Q: What is the target?

A: It is a transcriptional repressor, or possibly one domain of it, from an unclassified Chloroflexota bacterium. Every structure and binding effect discussed here is computed, not measured.

Q: The target's sequence is: MTTRAETLAAVRAAGGRITPQRHIVLDVIETSTQHLDAEAIFQKAREKDPAISLATVYRTLAVFKDMGLVNQSYTARTHTRDLYEPVGAPKHYHFTCLNCHQVIEFQSLGLTKLINQIQGELGAEISHVCMCVEGYCCECAEKRKESK

The starting design, a 70-residue minibinder, is: NLEREFFKDIINDAKEIIDEVRDKGADKEEYLRFLINEFRQDRRLFKEFGFSVKKLDEIAEIFIKRLENL

This is the structural model for those sequences.
């Protein structure tokens, strides 16, 4: 609560306007136990205020991303269905099944270690890593074996 | 049409900003910053969606001038 109020005040000072509808969108993102795409955010936000439009959701996400309140995560190489999460969420990656389209979250200490090795090899400071993992989930992969 | 929905939402927000200054005594310079920032973000989003940036810029000019003249 106190951290939320300080964040909103900083956004306003930087020229960002927080409307009641935008407050609802932020609440949906922050209270969700899942990372949501824009459509899921829209459906949940409409439960609280039916006047919210999909345009409002997209415009709100753009403002919050620019202000550093949310991060956008890629779920496919084409960026056809990006996920949004609050800044400060634990680092994790997404696997997308090409058959059933479910998205599976995972973490990897091995990837963290590799990124640190690359940073050391380059003598660089890495600020962002983009990773797209696609394939077939365990159920769909088993079905493919049975068909062969 | 999603583009029309965006324009409706943008225009309504701009009108609310003007009303806050004109009718409720909100600080003009602060709310002008809000309006300019809103159009800047909308412009980026319009490029991403392939919507008419020219029409957006025309709307932005109208509302910014209206607020400046209060």
């Amino acid at each position: 609560m106190t951290t939320r109020a300080e964040t909103l005040a900083a956004v306003r000072a930087a020229g960002g306007r927080i409307t009641p509808q935008r407050h609802i969108v932020l609440d949906v993102i922050e209270t969700s136990t899942q990372h949501l795409d824009a459509e899921a955010i829209f459906q949940k936000a409409r439960e609280k205020d039916p006047a919210i439009s999909l345009a409002t959701v997209y415009r709100t996400l753009a403002v919050f991303k620019d202000m550093g309140l949310v991060n956008q995560s890629y779920t496919a190489r084409t960026h056809t269905r990006d996920l949004y999460e609050p800044v400060g969420a634990p680092k994790h990656y997404h696997f997308t099944c090409l058959n059933c389209h479910q998205v599976i979250e995972f973490q990897s200490l091995g990837l963290t270690k590799l990124i640190n090795q690359i940073q050391g090899e380059l003598g660089a400071e890495i600020s962002h890593v983009c990773m797209c993992v696609e394939g077939y989930c365990c159920e769909c992969a088993e079905k493919r074996k049975e068909s062969k | 049409n999603l583009e029309r929905e965006f324009f409706k939402d943008i225009i309504n927000d701009a009108k609310e900003i003007i009303d806050e200054v004109r009718d409720k005594g909100a600080d003009k310079e602060e709310y002008l910053r809000f309006l300019i920032n809103e159009f800047r973000q909308d412009r980026r989003l319009f490029k991403e969606f392939g919507f008419s940036v020219k029409k957006l810029d025309e709307i932005a000019e109208i509302f910014i001038k209206r607020l400046e003249n209060l």

Where do they meet?

A: The binder's first two helices lie against a mostly helical patch of the target that includes Arg22, Ala55, Thr56, Tyr58, Arg59, Ala62 and Asp66, along with a loop carrying Gly15, Gly16 and Arg17. The starting design is our first incumbent, the design each mutant has to beat.

Q: After changing aspartate 9 to tyrosine, glutamate 30 to glutamine and aspartate 42 to glutamine, does the binder attach better?

A: No, it is predicted to attach far less well, with no reliable placement on the target. The binder's Asp9 and Asp42 form salt bridges with the target's Arg59, and Glu30 with its Arg12. Asp9 also hydrogen-bonds to target Thr56. Removing all these negative charges probably hurts, though no single change can be blamed.

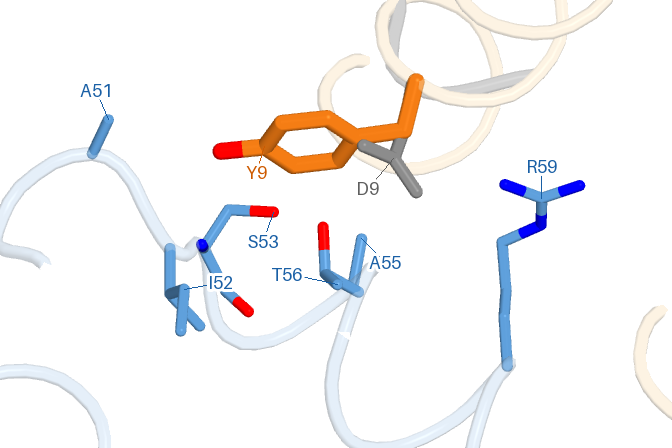
Aspartate 9 to tyrosine near target Thr56 and Arg59, overlaid on the incumbent's pose, with the old side chain gray, the new one orange and target residues blue. These views use one predicted model apiece and draw its polar contacts as dashes; the text goes by what most predictions agree on, which may be fewer bonds.

Q: I need a binder at least as good as the incumbent. Does changing aspartate 9 to arginine, isoleucine 10 to tryptophan and glutamate 16 to aspartate clear that bar?

A: No, it falls far short in the prediction, and its position is uncertain. Binder Asp9 and Ile10 both meet target Arg59, which arginine could repel and tryptophan could crowd. The shorter acid at 16 might also struggle to reach Glu16's partner, target Arg17.

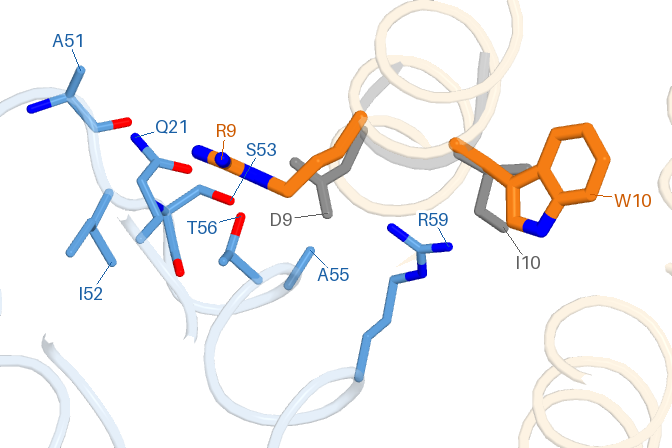
Aspartate 9 to arginine and isoleucine 10 to tryptophan, overlaid on the incumbent's pose near target Thr56 and Arg59.

Q: Is the mutant with isoleucine 10 to valine, glutamate 38 to glutamine and arginine 40 to tyrosine an improvement?

A: No, it is predicted to be roughly equal. The binder's Val10 still rests against target Arg59, while position 40 makes no lasting contact either way. Gln38 trades salt bridges with target Arg22 and Arg59 for a hydrogen bond to Arg22, so a neutral polar group seems adequate in this combination.

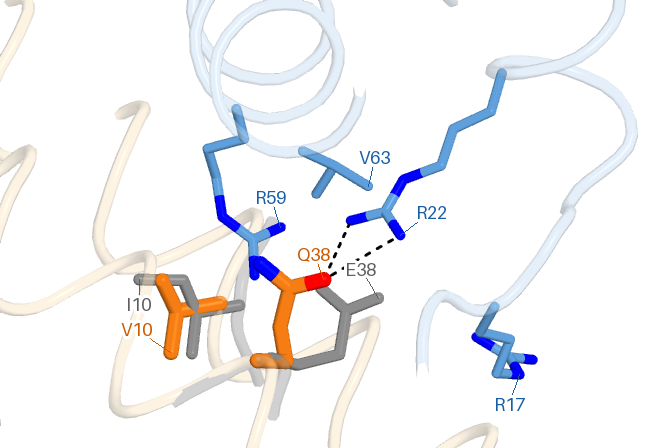
Glutamate 38 to glutamine and isoleucine 10 to valine, with target Arg22 and Arg59.

Q: Does changing phenylalanine 6 to tyrosine, aspartate 9 to glutamate and phenylalanine 34 to valine weaken or strengthen binding?

A: It greatly weakens predicted binding. Binder position 6 loses touch with target Tyr58. Glu9 keeps the hydrogen bond to target Thr56 but not the salt bridge to Arg59. Where Phe34 covers target Arg12 and the Gly15 to Arg17 loop, the small valine reaches only Arg17. Any of these losses could contribute.

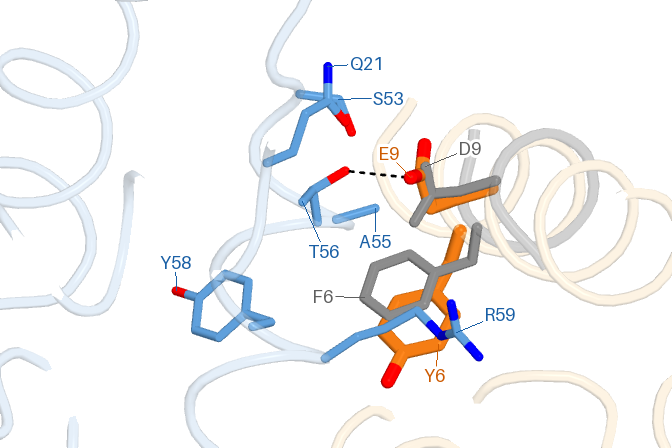
Aspartate 9 to glutamate and phenylalanine 6 to tyrosine, with target Thr56, Tyr58 and Arg59.

Q: Does the binder attach better after isoleucine 17 to arginine?

A: No, it is expected to attach about as before. The new side chain still lies against the target's own Arg17, now bringing like charges together. Binder Leu2 gains contact with target Leu54 and Ala55 while Phe34 loses part of the loop, so gains and losses may cancel.

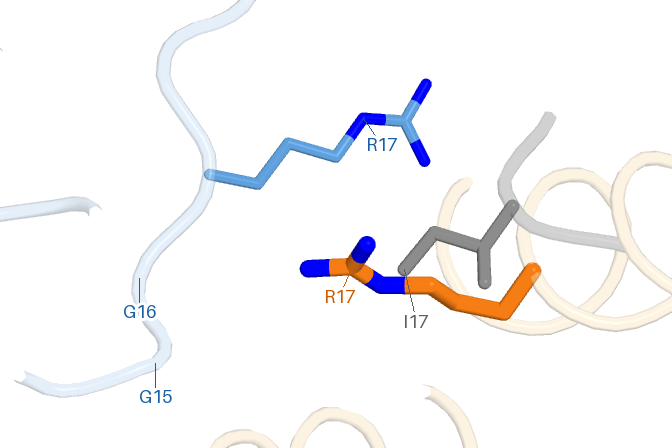
Isoleucine 17 to arginine beside target Gly15, Gly16 and Arg17.

Q: Does phenylalanine 6 to tyrosine, on its own, at least match the incumbent?

A: No, it is predicted to fall short. Both rings sit against target Ala55, Tyr58 and Arg59, so the contacts don't explain the drop. Perhaps the added hydroxyl is costly to bury there.

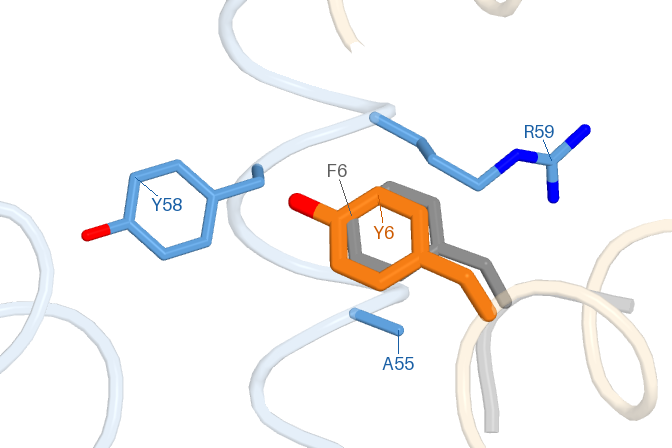
Phenylalanine 6 to tyrosine, with target Ala55, Tyr58 and Arg59.

Q: Would valine 53 to threonine improve on the incumbent?

A: Yes, it is a predicted improvement, and this mutant becomes the incumbent. Position 53 is in the binder's third helix, and neither side chain holds a contact with the target. Binder Asp9 does settle more closely against target Arg59, but that also happens in mutants with no gain. The benefit is presumably indirect.

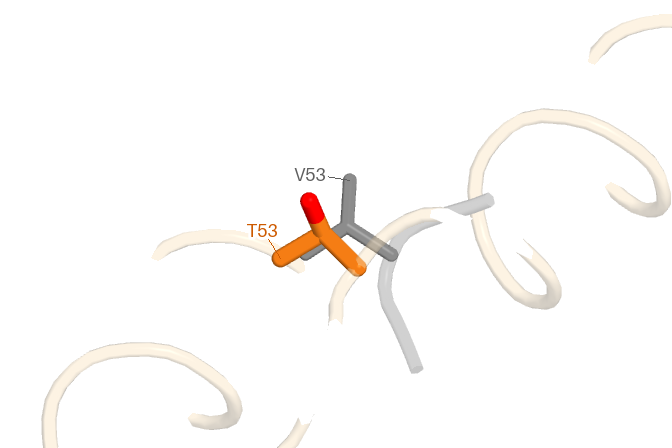
Valine 53 to threonine, with no target residue near enough to show.

Q: With Thr53 carried forward, what does tyrosine 31 to isoleucine do to binding?

A: It weakens it in the model. This second-helix position only grazes the target, at Arg12 before and Arg17 after. However, binder Asp13 and Glu16 lose their salt bridges to target Arg17, while Glu20 gains one. The tyrosine may help organize the acids around that arginine.

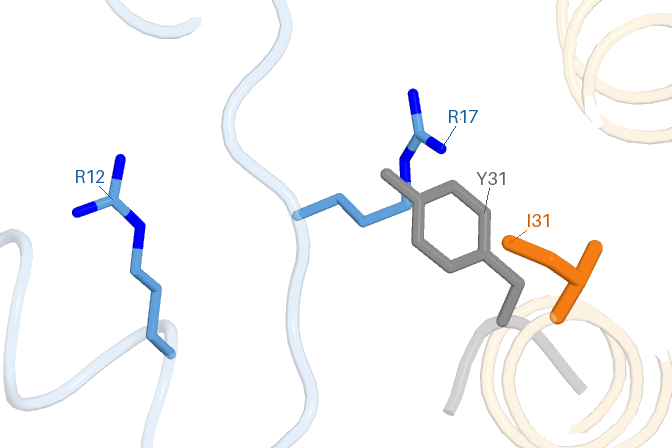
Tyrosine 31 to isoleucine, with target Arg12 and Arg17.

Q: Is attachment better after aspartate 23 to asparagine, tyrosine 31 to glutamate and arginine 66 to glutamate?

A: No, the computed attachment is poorer. Binder positions 23 and 66 stay clear of the target. Glu31 forms a salt bridge with target Arg17, but Asp13 loses its own, so one acid may simply displace another. Losing the ring could again matter, although the other changes cloud that reading.

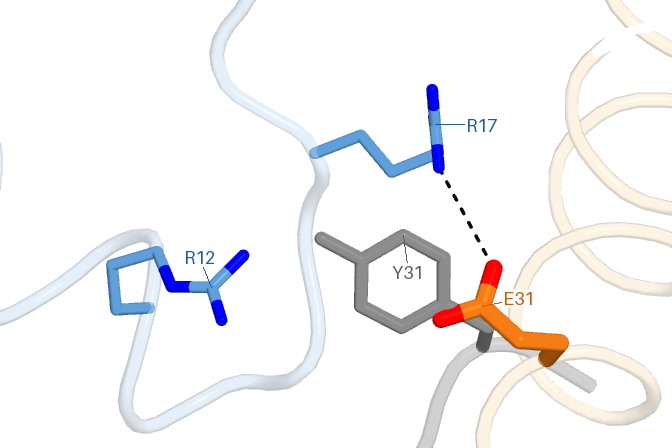
Tyrosine 31 to glutamate near target Arg12 and Arg17.

Q: Does aspartate 42 to tyrosine give a binder at least as good as the incumbent?

A: No, it falls far below in the prediction, which finds no dependable arrangement for the pair. Binder Asp42, in the second helix, forms a salt bridge with target Arg59. Tyrosine removes the charge and adds bulk, and since this is the only change, the position probably needs a small acid.

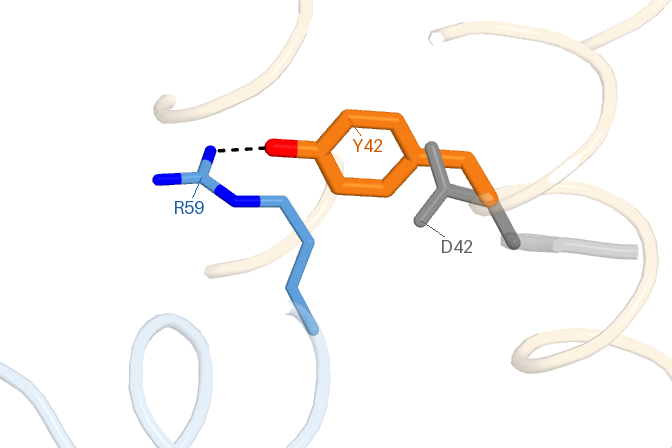
Aspartate 42 to tyrosine beside target Arg59.

Q: Is the mutant with aspartate 9 to asparagine, aspartate 13 to tyrosine and glutamate 38 to lysine a step forward?

A: No, it is a large predicted step backward, with no trustworthy docking. All the replaced acids pair with target Arg59, while Asp13 also reaches its Arg17 and Glu38 its Arg22. Stripping those charges and adding a positive lysine probably leaves the binder badly matched to this basic surface.

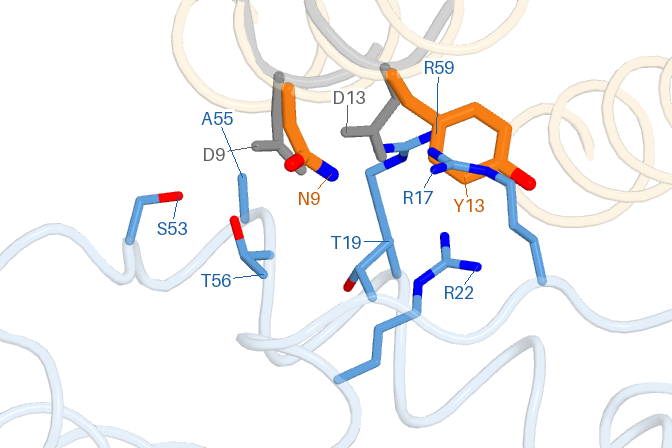
Aspartate 13 to tyrosine and aspartate 9 to asparagine, overlaid on the incumbent's pose near target Arg17, Arg22, Thr56 and Arg59.

Q: Is binding stronger or weaker with aspartate 9 to tyrosine, phenylalanine 34 to tryptophan and leucine 45 to valine?

A: It is predicted to be much weaker, and the binder's placement is unresolved. Tyrosine cannot reproduce binder Asp9's salt bridge. Tryptophan may be too large against the target's glycine loop, and valine may be too short to replace Leu45 against target Arg59 and Ala62.

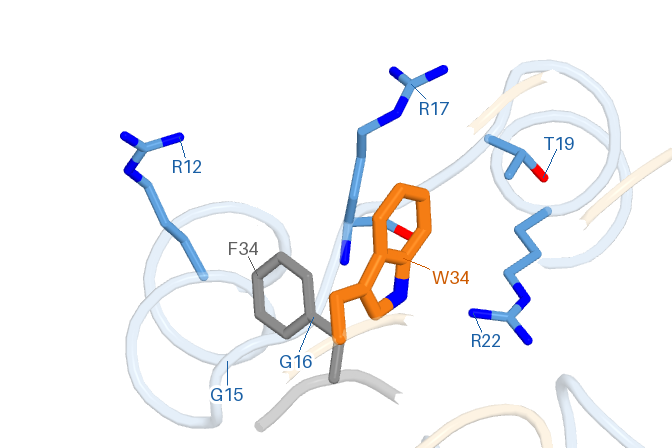
Phenylalanine 34 to tryptophan, with target Arg12, Gly15, Gly16 and Arg17.

Q: Does the binder hold on better after glutamate 5 to aspartate, aspartate 13 to glutamate and phenylalanine 49 to leucine?

A: No, its predicted hold is far worse. Binder position 5 only skims the target either way, and Leu49 merely brushes target Tyr58, where Phe49 sits firmly. Glu13 adds a salt bridge to target Arg22, but binder Asp9 loses its bridge to Arg59. Keeping the same charges seems insufficient when side-chain length and shape shift.

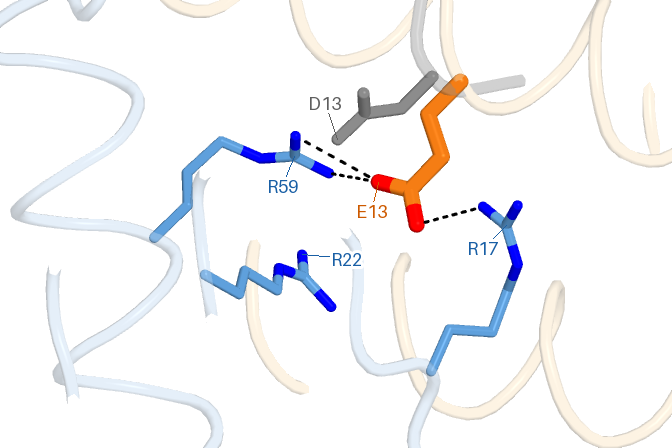
Aspartate 13 to glutamate among target Arg17, Arg22 and Arg59.

Q: Does changing phenylalanine 6 to leucine, aspartate 13 to leucine and phenylalanine 34 to serine reach the incumbent's level?

A: No, it is expected to fall short. Binder Leu6 misses target Tyr58, and Leu13 touches target Arg17 but gives up the salt bridges to it and Arg59. Ser34 hydrogen-bonds to the backbone of target Gly15, which apparently cannot offset the combined loss of charge and nonpolar surface.

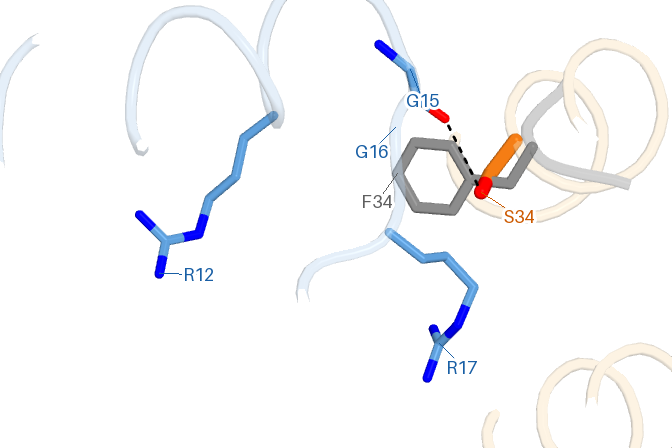
Phenylalanine 34 to serine, with target Arg12, Gly15, Gly16 and Arg17.

Q: Is the mutant with phenylalanine 34 to isoleucine, asparagine 37 to arginine and glutamine 41 to leucine an improvement?

A: Yes, the prediction favors it, and it becomes the incumbent. Where binder Asn37 makes only glancing contact, Arg37 forms a salt bridge with target Asp66, hydrogen-bonds to the backbone of Ala14 and lies against Met67. Binder Arg44 loses its own bridge to Asp66. Leu41 gives up glutamine's hydrogen bond but offers a nonpolar surface to target Val63 and Asp66. Ile34 retains target Gly15 and Arg17. The arginine's reach is a plausible cause, but the changes share the credit.

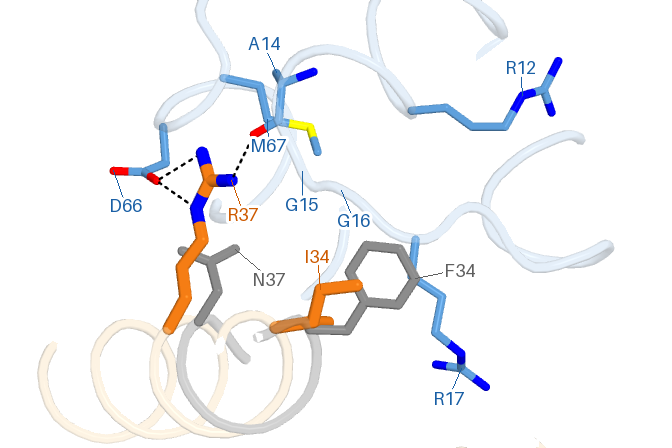
Phenylalanine 34 to isoleucine and asparagine 37 to arginine, with target Ala14, Gly15, Arg17, Asp66 and Met67.

Q: On that background, does isoleucine 11 to arginine weaken or strengthen binding?

A: Neither, as predicted binding is steady. Position 11 is in the binder's first helix, but neither side chain engages the target, which probably explains why a positive charge is tolerated.

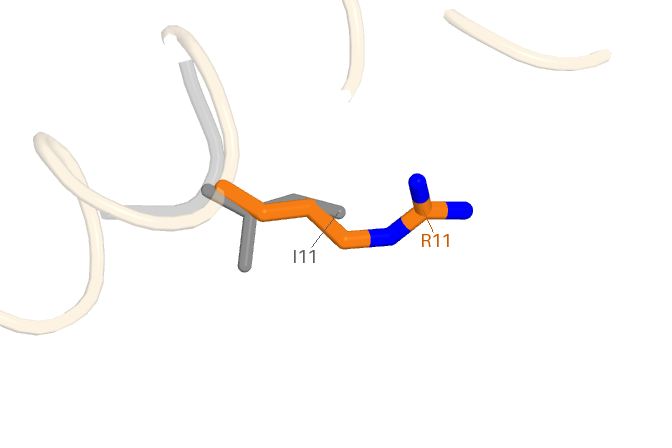
Isoleucine 11 to arginine, with no target residue within drawing range.

Q: Does the binder attach better after glutamate 61 to alanine?

A: No, the modelled attachment is about as before. This third-helix position lies away from the interface. Binder Glu38 loses its salt bridge to target Arg59 at no evident cost, echoing the mutant with glutamine at 38.

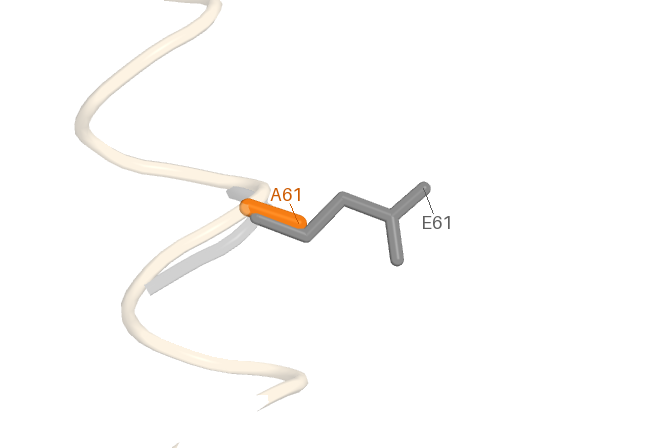
Glutamate 61 to alanine, with no target residue close enough to appear.

Q: Does aspartate 13 to proline at least equal the incumbent?

A: No, it is predicted to fall short. Binder Asp13 now bridges target Arg22 and Arg59, whereas proline keeps no contact. Proline also lacks the backbone hydrogen a helix needs, so it may distort the first helix.

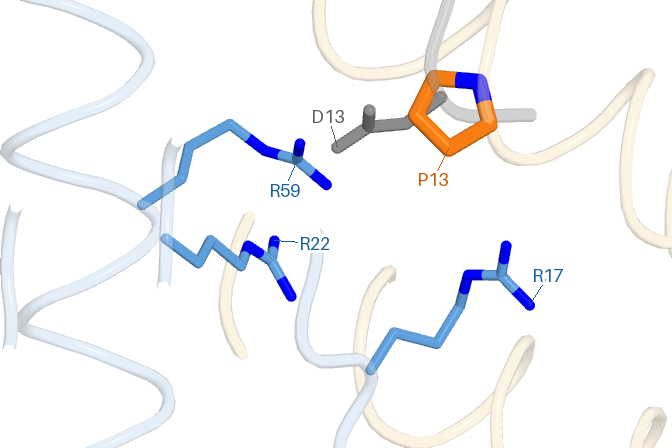
Aspartate 13 to proline near target Arg17, Arg22 and Arg59.

Q: Which design is best overall?

A: It is the one combining valine 53 to threonine, phenylalanine 34 to isoleucine, asparagine 37 to arginine and glutamine 41 to leucine. It is predicted to bind better than the start, with a confidently modelled interface.

Its sequence is: NLEREFFKDIINDAKEIIDEVRDKGADKEEYLRILIREFRLDRRLFKEFGFSTKKLDEIAEIFIKRLENL

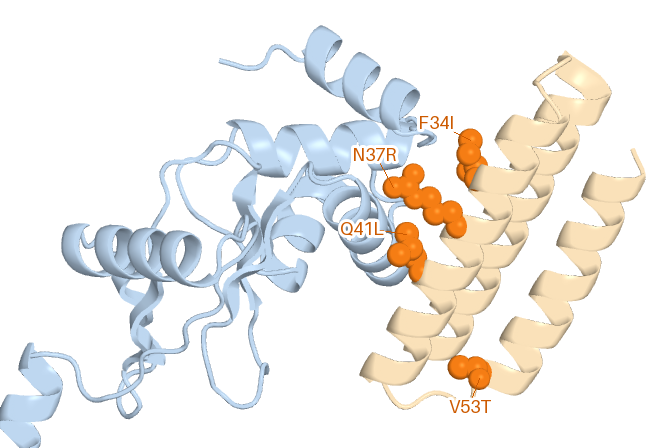
The final complex, with the target pale blue, the binder pale orange and side chains that differ from the start as orange spheres.

Q: What does this target want from a binder?

A: The predictions favor acids around the target's Arg59, supplied by binder Asp9, Asp13 and Asp42. The case is clearest for Asp42, while every mutant altering Asp9 fares far worse but carries other changes too. Position 38 appears more forgiving. Binder Glu16 and Glu20 pair with target Arg17, with Tyr31 worth keeping alongside.

They also favor nonpolar side chains around those charges: binder Phe6 and Phe49 against target Tyr58, Leu45 against Ala62, and Ile34 against the loop. Toward the target's Asp66 and Val63, the preferred design offers Arg37 and Leu41, and away from the interface it keeps Thr53.

They argue against bulky or positive replacements for the acids facing target Arg59, tyrosine at binder position 6 and proline at 13. An extra salt bridge is no guarantee of better predicted binding, especially when another is lost.